Engineer: A tryptophan sits in a loop of this target, a ribosomal-protein-alanine N-acetyltransferase from Camelimonas, and our nanobody lies against it.

The target sequence is: MSVLRWPWGSSEELVTQRLQPACAAVLAHIHAASFAHGWDEEAMAAMILDDMIQSDGLFASGQPVAPVAFVLSRCVLDEAEILTIAVSDRWRGRRASLRLLQHHLQCLAARGVRTVHLEVEEGNAPALHLYDRFGFIRTGERKGYYARADGSRATAVLMSREL

The starting nanobody is: EVQLQASGGGLVQPGGSLRLSCAASGILTFFYAMSWYRQAPGKQREVVATIKVGNSTNYQDSVEGRFTISRDMAKNTVYLQMNSLKPEDTAVYFCNAQTMKPTTIEYWGQGTQVTVSS

In silico complex, binder last:
């Protein structure tokens, strides 16, 4: 595993690895802080244990059950869909998602996935930028797909990548 | 577009059983929760049973112990096993599925009629 170095000179080591059910409470907390409708701890634990779900996390050194970011994908045959990617508040804007997604896509490829799909809100510039960097291309859109807190609706951008 | 197709309704005598099923188009789509609702003539639609990821279930009091909700995640299909049916269970039954990516999207199936009469 390579050691991540931040532009600000931090010496914190980040490690990517498969999630364990013991992480479920932390995942639920990160998810609830990131999205209007968070997934609960029981759901997170069940997804980590599900053989059809690839679950990966990013961990700071010395914190093996408290990931700072995570990603979940559902795999069926040679296709997968990224269900969610979330980064804790402290680690947003520190390129945590780049390293995590790179590891995750490598894991998906290793289990025989050839095509990865996702949906992302059109206004989610950080996510769009992330996926664009990883070679995802736009395959379509669904207008009015996402409901926002103010009652307005937003377009979902559909993207995919060949592995 | 996700579509839900419910089936398995019919006419049965009191004490009988039926098994409803509801399949989602596209097996890749992930649902956080799937539910059965029912609507009797002249009444509002009400939730009967819900199953979430992890197989956590919740039942309306009047059906608990008689109805069992289950799901097949690989087939994106939810089932309702209805035992010890009563005339009061007569209704159109609807399936519902929710995604939460990153917001909640609800999908509804067309109803299937369940009639319990002697």
């Amino acid at each position: 595993m390579s050691v991540l170095r931040w532009p600000w000179g931090s010496s914190e080591e980040l490690v990517t690895q498969r999630l364990q059910p013991a992480c479920a409470a932390v995942l639920a907390h990160i998810h609830a802080a990131s999205f209007a409708h968070g997934w609960d701890e029981e759901a997170m634990a069940a997804m980590i244990l599900d053989d059809m779900i690839q679950s990966d996390g990013l961990f700071a050194s010395g914190q093996p059950v408290a990931p700072v970011a995570f990603v979940l994908s559902r795999c069926v045959l040679d296709e997968a869909e990224i269900l969610t990617i979330a980064v804790s508040d402290r680690w947003r804007g520190r390129r945590a998602s780049l390293r995590l997604l790179q590891h995750h896509l490598q894991c998906l490829a290793a289990r025989g996935v050839r095509t990865v799909h996702l949906e992302v809100e059109e206004g989610n510039a950080p996510a769009l930028h992330l996926y664009d960097r990883f070679g995802f291309i736009r395959t379509g859109e669904r207008k009015g797909y996402y409901a926002r807190a103010d009652g307005s609706r937003a377009t979902a951008v559909l993207m995919s990548r060949e592995l | 577009e996700v579509q839900l197709q419910a089936s398995g309704g019919g006419l049965v005598q009191p004490g009988g059983s039926l098994r409803l099923s509801c399949a989602a188009s596209g097996i890749l789509t992930f649902f956080y929760a799937m539910s059965w609702y029912r609507q009797a003539p002249g009444k509002q639609r009400e939730v009967v049973a819900t199953i979430k990821v992890g197989n956590s279930t919740n039942y309306q009091d009047s059906v608990e112990g008689r109805f069992t909700i289950s799901r097949d995640m690989a087939k994106n299909t939810v089932y309702l096993q209805m035992n010890s049916l009563k005339p009061e269970d007569t209704a159109v039954y609807f399936c519902n599925a929710q995604t939460m990516k990153p917001t909640t999207i609800e999908y509804w199936g067309q109803g299937t009629q369940v009639t319990v009469s002697s």

Analyst: That is the target's Trp39. Numbering runs sequentially along each chain, with no antibody scheme. All structures and binding effects here are a model's predictions, presumably reasonable but never measured.

Engineer: The starting design is our first reference. With Met100Trp and Pro102Val in CDR3, does it become less sticky?

Analyst: Yes, it is predicted to be less sticky. In the reference, Met100 rests against the target's His37 and Trp39, and Pro102 against its Phe35. The variant cannot be placed reliably, and neither replacement can be singled out.

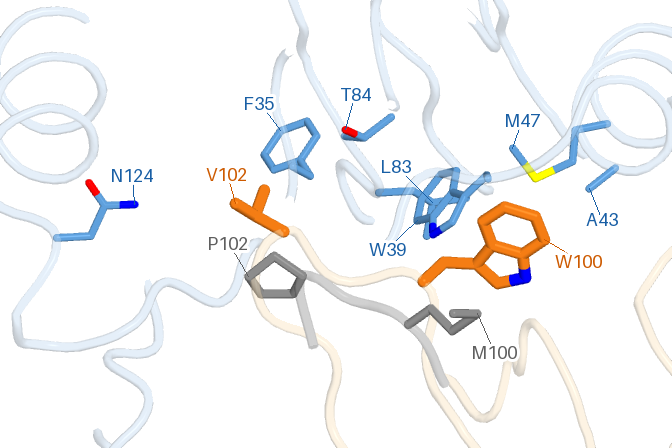
Met100Trp and Pro102Val near the target's Phe35, Trp39 and Leu83, with old side chains gray, new ones orange and target residues blue. Throughout, dashed lines are the polar contacts of just the one model drawn; the text follows the consensus of the predictions, so the two can differ.

Engineer: Predict the outcome of Pro102Ser alone on complex formation.

Analyst: It is predicted to be about unaffected, so the reference stays. Serine keeps the contact with the target's Phe35, suggesting proline's ring is dispensable, although the binder's Met73 and Met100 lose backbone hydrogen bonds.

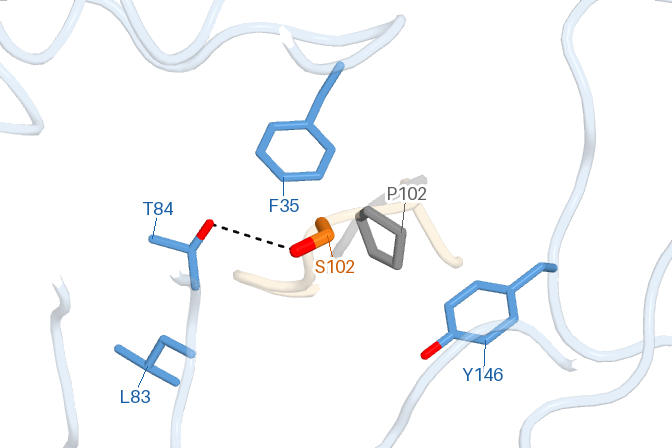
Pro102Ser beside the target's Phe35, Leu83 and Thr84.

Engineer: Do Tyr32Trp in CDR1 and Ser56Phe in CDR2 make the binder stickier?

Analyst: No, less sticky in the prediction, with no dependable pose. Tyr32 normally lies against the target's Trp39 and Ala43 and hydrogen-bonds to Asp40, while Ser56 only grazes Glu42. Either larger ring could be responsible.

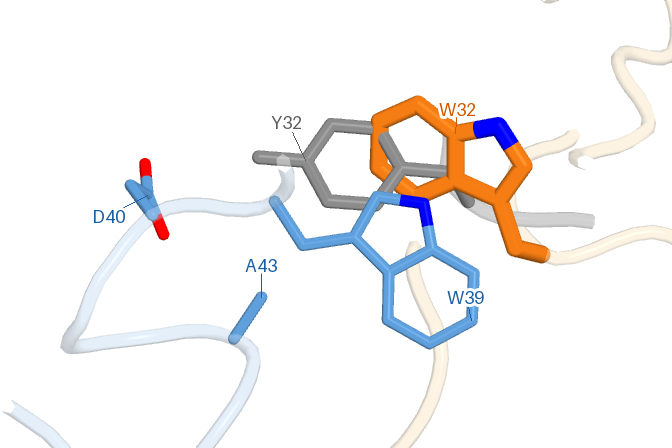
Tyr32Trp near the target's Trp39, Asp40 and Ala43.

Engineer: What's the likely effect of Ile105Leu in CDR3?

Analyst: Likely a loss in binding. Isoleucine sits against the target's Tyr145, whereas the leucine variant has no trustworthy placement. Both are equally greasy, so shape may matter.

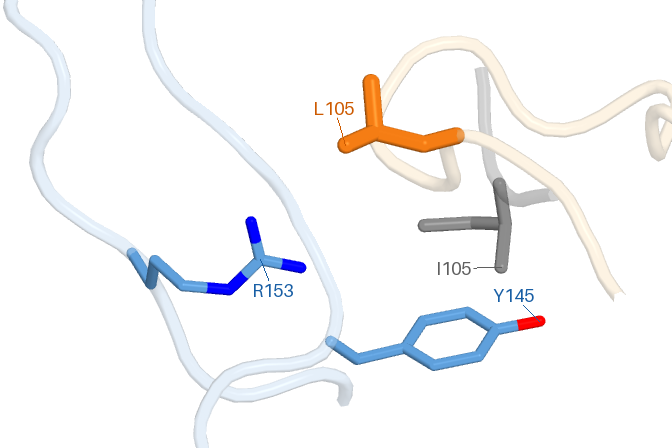
Ile105Leu, laid onto the earlier design's pose, near the target's Tyr145 and Arg153.

Engineer: What do Pro102Gln and Tyr107Lys, both in CDR3, do to affinity?

Analyst: They raise predicted affinity, and this becomes the reference. Position 102 trades the target's Phe35 for contact with Thr84 and a hydrogen bond to Tyr131, a bond proline's side chain cannot make. Lys107 leans on the target's Tyr145, where tyrosine had hydrogen-bonded. The binder's Lys101 also gains a salt bridge to Glu119. The credit belongs to the pair.

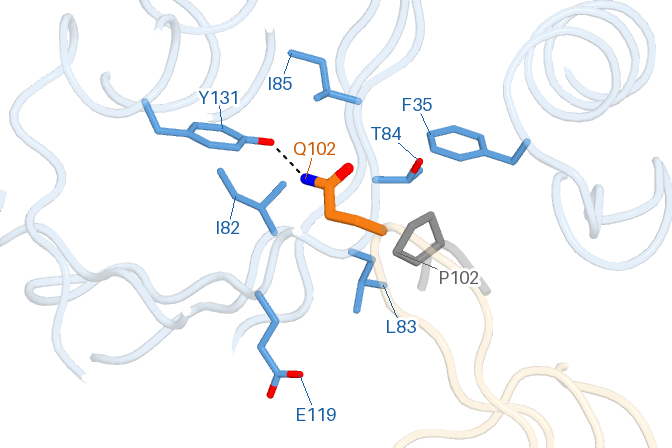
Pro102Gln among the target's Phe35, Thr84 and Tyr131.

Engineer: With Tyr32Trp and Ile105Thr, is the binder less sticky?

Analyst: Yes, far less by prediction, and its position is uncertain. The trial disturbs both Tyr32, beside the target's Trp39, and Ile105, against its Tyr145 and Tyr146. Threonine offers those rings less hydrophobic surface, but its effect cannot be separated from tryptophan's.

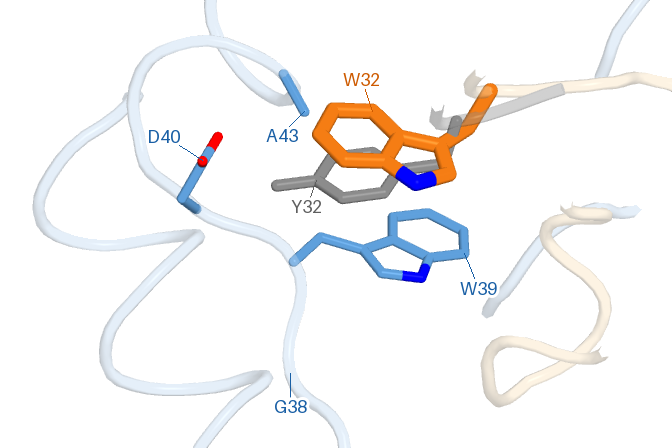
Tyr32Trp beside the target's Gly38, Trp39, Asp40 and Ala43.

Engineer: How does Val53Tyr in CDR2 affect complex formation?

Analyst: It is predicted to be favoured, giving a new reference. Valine touches only the target's Ala43. Tyrosine reaches Ala46, Met47, Asp50 and Ile53, and hydrogen-bonds to Asp50. A long ring with a polar tip seems to suit this greasy patch with an acidic edge, even though the binder's Phe30 loses some packing.

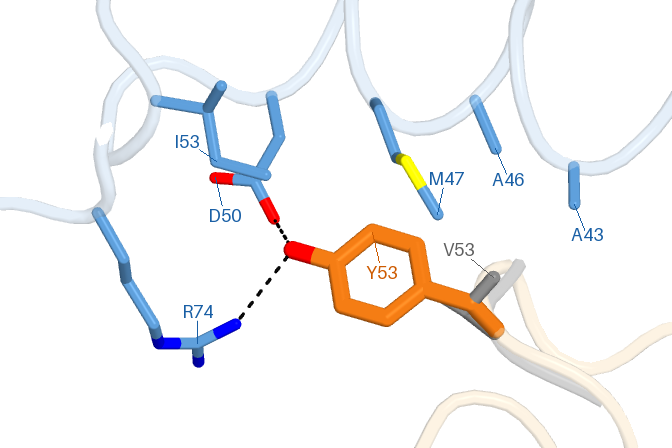
Val53Tyr near the target's Ala46, Met47, Asp50 and Ile53.

Engineer: Do Tyr32Lys and Lys101Gly make it stickier?

Analyst: No, it is expected to be much less sticky, and no convincing pose emerges. Lysine replaces the ring beside the target's Trp39, and glycine cannot form Lys101's salt bridges to Glu81 and Glu119. Either loss could be costly.

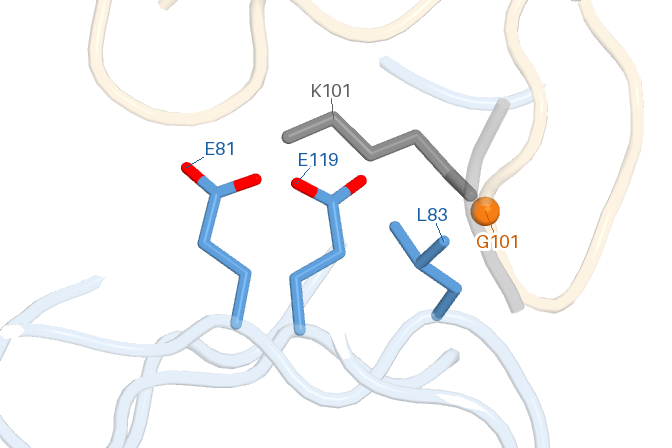
Lys101Gly near the target's Glu81, Leu83 and Glu119.

Engineer: What's the likely effect of Thr99Trp in CDR3?

Analyst: Likely a large loss in binding. Threonine just brushes the target's Trp39. Tryptophan finds a hydrogen bond to Tyr145, but the binder shifts, and its Tyr32 and Gln102 lose hydrogen bonds. The bulk probably unsettles better contacts than it adds.

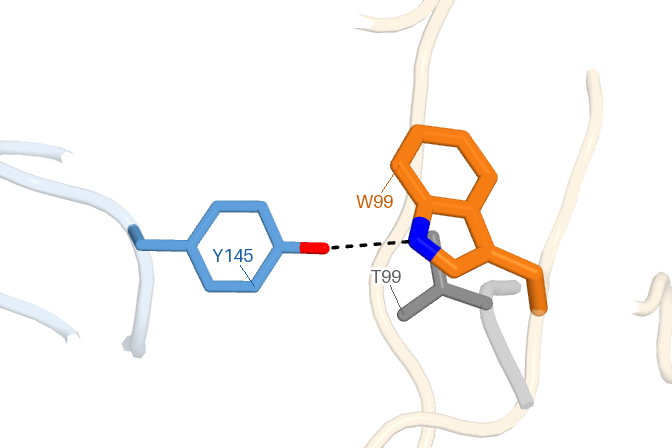
Thr99Trp beside the target's Tyr145.

Engineer: What does Tyr32Pro do to affinity?

Analyst: It lowers predicted affinity sharply. Proline still touches the target's Trp39 and picks up Met47, but lacks tyrosine's hydrogen bond to the Asp40 backbone. The binder moves, and its Gln102 loses hold of Leu83, Thr84 and Tyr131. Hydrophobic contact alone appears insufficient here.

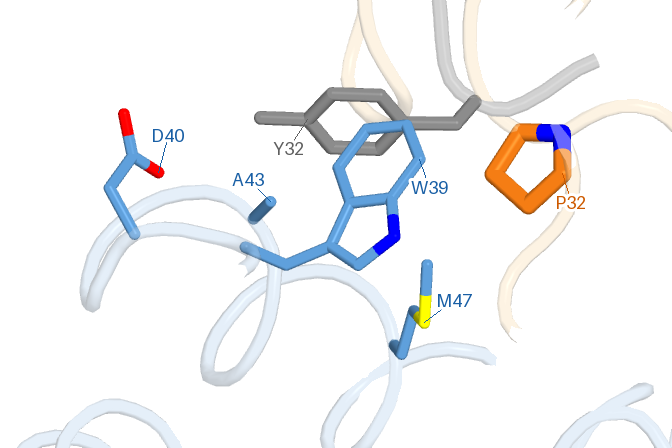
Tyr32Pro near the target's Trp39, Asp40 and Met47.

Engineer: With Phe30Asp in CDR1 and Met100Tyr, does it become less sticky?

Analyst: Yes, the model expects it to be far less sticky. Phe30 lies along the target's Arg74, whereas aspartate puts a negative charge near Glu81. Tyr100 keeps methionine's contacts with Trp39 and Met47 but misses Leu83. Repulsion and poorer packing may both contribute, despite new hydrogen bonds elsewhere.

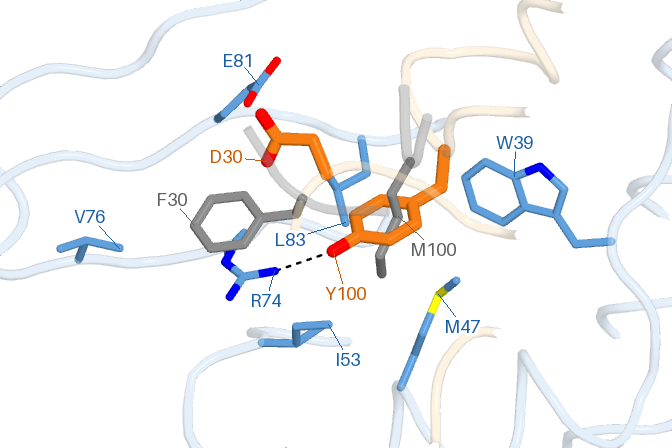
Met100Tyr and Phe30Asp among the target's Trp39, Met47, Arg74, Glu81 and Leu83.

Engineer: Predict the outcome of Tyr32Arg.

Analyst: Complex formation is predicted to be strongly disfavoured. Arginine merely skims the target's His37 and Gly38, giving up the packing on Trp39 and Ala43 and the bond to Asp40. It forms no salt bridge with that acid. As with proline, this suggests the spot suits tyrosine's combination of ring and hydroxyl.

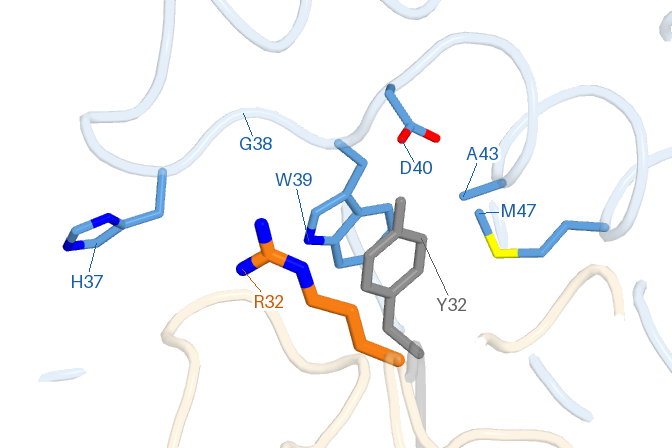
Tyr32Arg near the target's His37, Gly38, Trp39 and Asp40.

Engineer: Does Ile105Trp make the binder stickier?

Analyst: No, about equally sticky in the prediction, so it is not kept. Tryptophan leaves the target's Tyr145 and Tyr146 for His37, Arg148 and Ala149. The pose shifts, and the binder's Thr103 gains contacts while Gln102 loses some, perhaps an even trade. The contacts don't explain why tryptophan is tolerated when leucine is not.

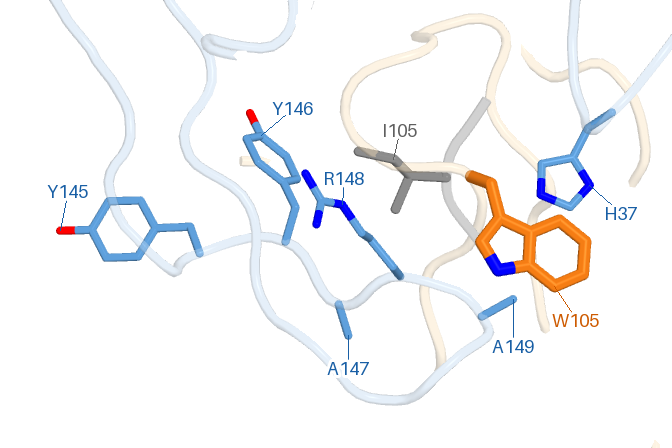
Ile105Trp near the target's His37, Tyr145, Tyr146, Arg148 and Ala149.

Engineer: What's the likely effect of Met100Ile?

Analyst: Likely a loss in binding. Methionine spans the target's Trp39, Met47 and Leu83, while isoleucine reaches only Trp39. The binder slips, costing its Tyr32 and Gln102 hydrogen bonds. A long, flexible side chain seems to fit better than a short, branched one.

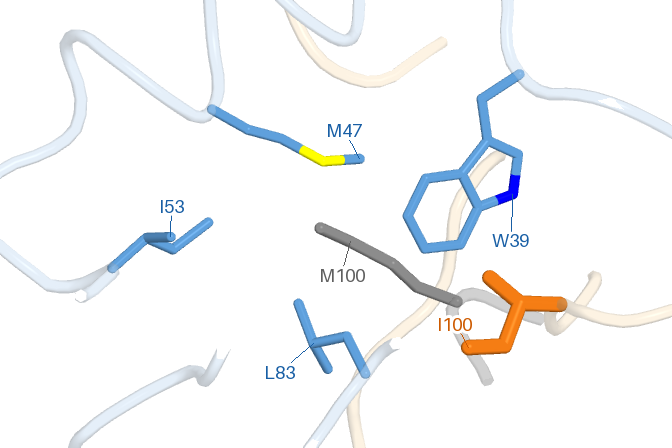
Met100Ile among the target's Trp39, Met47 and Leu83.

Engineer: What does Lys52Asn in CDR2 do to affinity?

Analyst: It raises predicted affinity, and the variant becomes the reference. A salt bridge to the target's Asp40 becomes a hydrogen bond, and the binder's Tyr32 gains contact with Met47. The shorter amide may let this region settle closer, but Gln102 loses its bond to Tyr131, so the contacts only partly explain the gain.

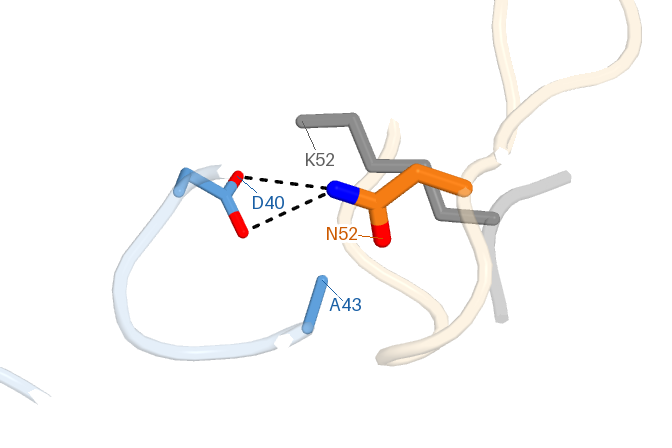
Lys52Asn beside the target's Asp40 and Ala43.

Engineer: With Thr99Trp and Thr103Phe in CDR3, is it less sticky?

Analyst: Yes, it is predicted to be far less sticky. Phe103 keeps threonine's contact with the target's Tyr146 and adds Val120, Glu121 and Ala156, while neither residue at 99 engages the target steadily. The pose moves, and the binder's Gln102 loses a hydrogen bond to the Ile85 backbone. Thr99Trp is already unfavourable alone, so phenylalanine's own effect stays unknown.

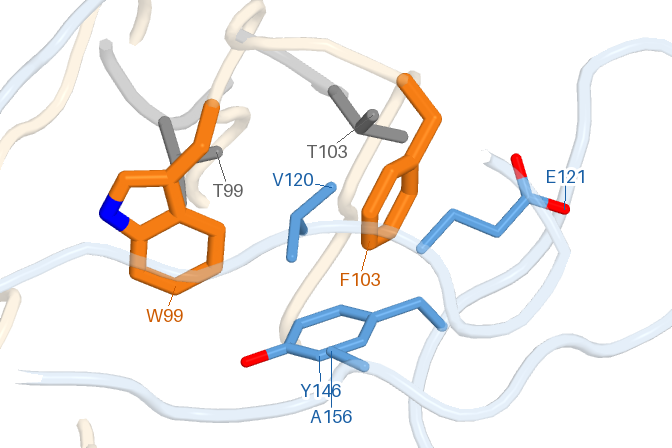
Thr103Phe and Thr99Trp, with the target's Val120, Glu121, Tyr146 and Ala156.

Engineer: Which design is best overall?

Analyst: The one carrying Lys52Asn, Val53Tyr, Pro102Gln and Tyr107Lys. It is predicted to bind far better than the start, with moderate confidence in the interface.

Its sequence is: EVQLQASGGGLVQPGGSLRLSCAASGILTFFYAMSWYRQAPGKQREVVATINYGNSTNYQDSVEGRFTISRDMAKNTVYLQMNSLKPEDTAVYFCNAQTMKQTTIEKWGQGTQVTVSS

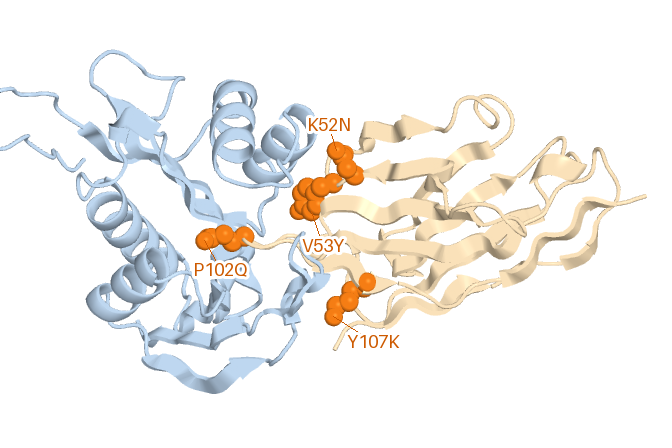
The final complex, with the target pale blue, the binder pale orange and side chains that differ from the start as orange spheres.

Engineer: What does this target want from a binder?

Analyst: The predictions favour covering its Trp39 and Met47 with tyrosine at binder position 32 and flexible methionine at 100. Along its acidic edge, they favour a neutral amide at 52 for Asp40 and tyrosine at 53 for Asp50.

The best model also has Lys101 pairing with the target's Glu81 and Glu119, Gln102 hydrogen-bonding to the backbone of Leu83 and Ile85, and Phe30 against Arg74, though none of these is isolated by a trial. Thr103 and Ile105 meet the target's Tyr146, and Ile105 also its Tyr145.

The predictions argue against proline or arginine at 32, tryptophan at 99, isoleucine at 100, leucine at 105 and, less certainly, an acid at 30. New contacts appear to help only when the binder keeps its seat around Trp39 and along the target's strands.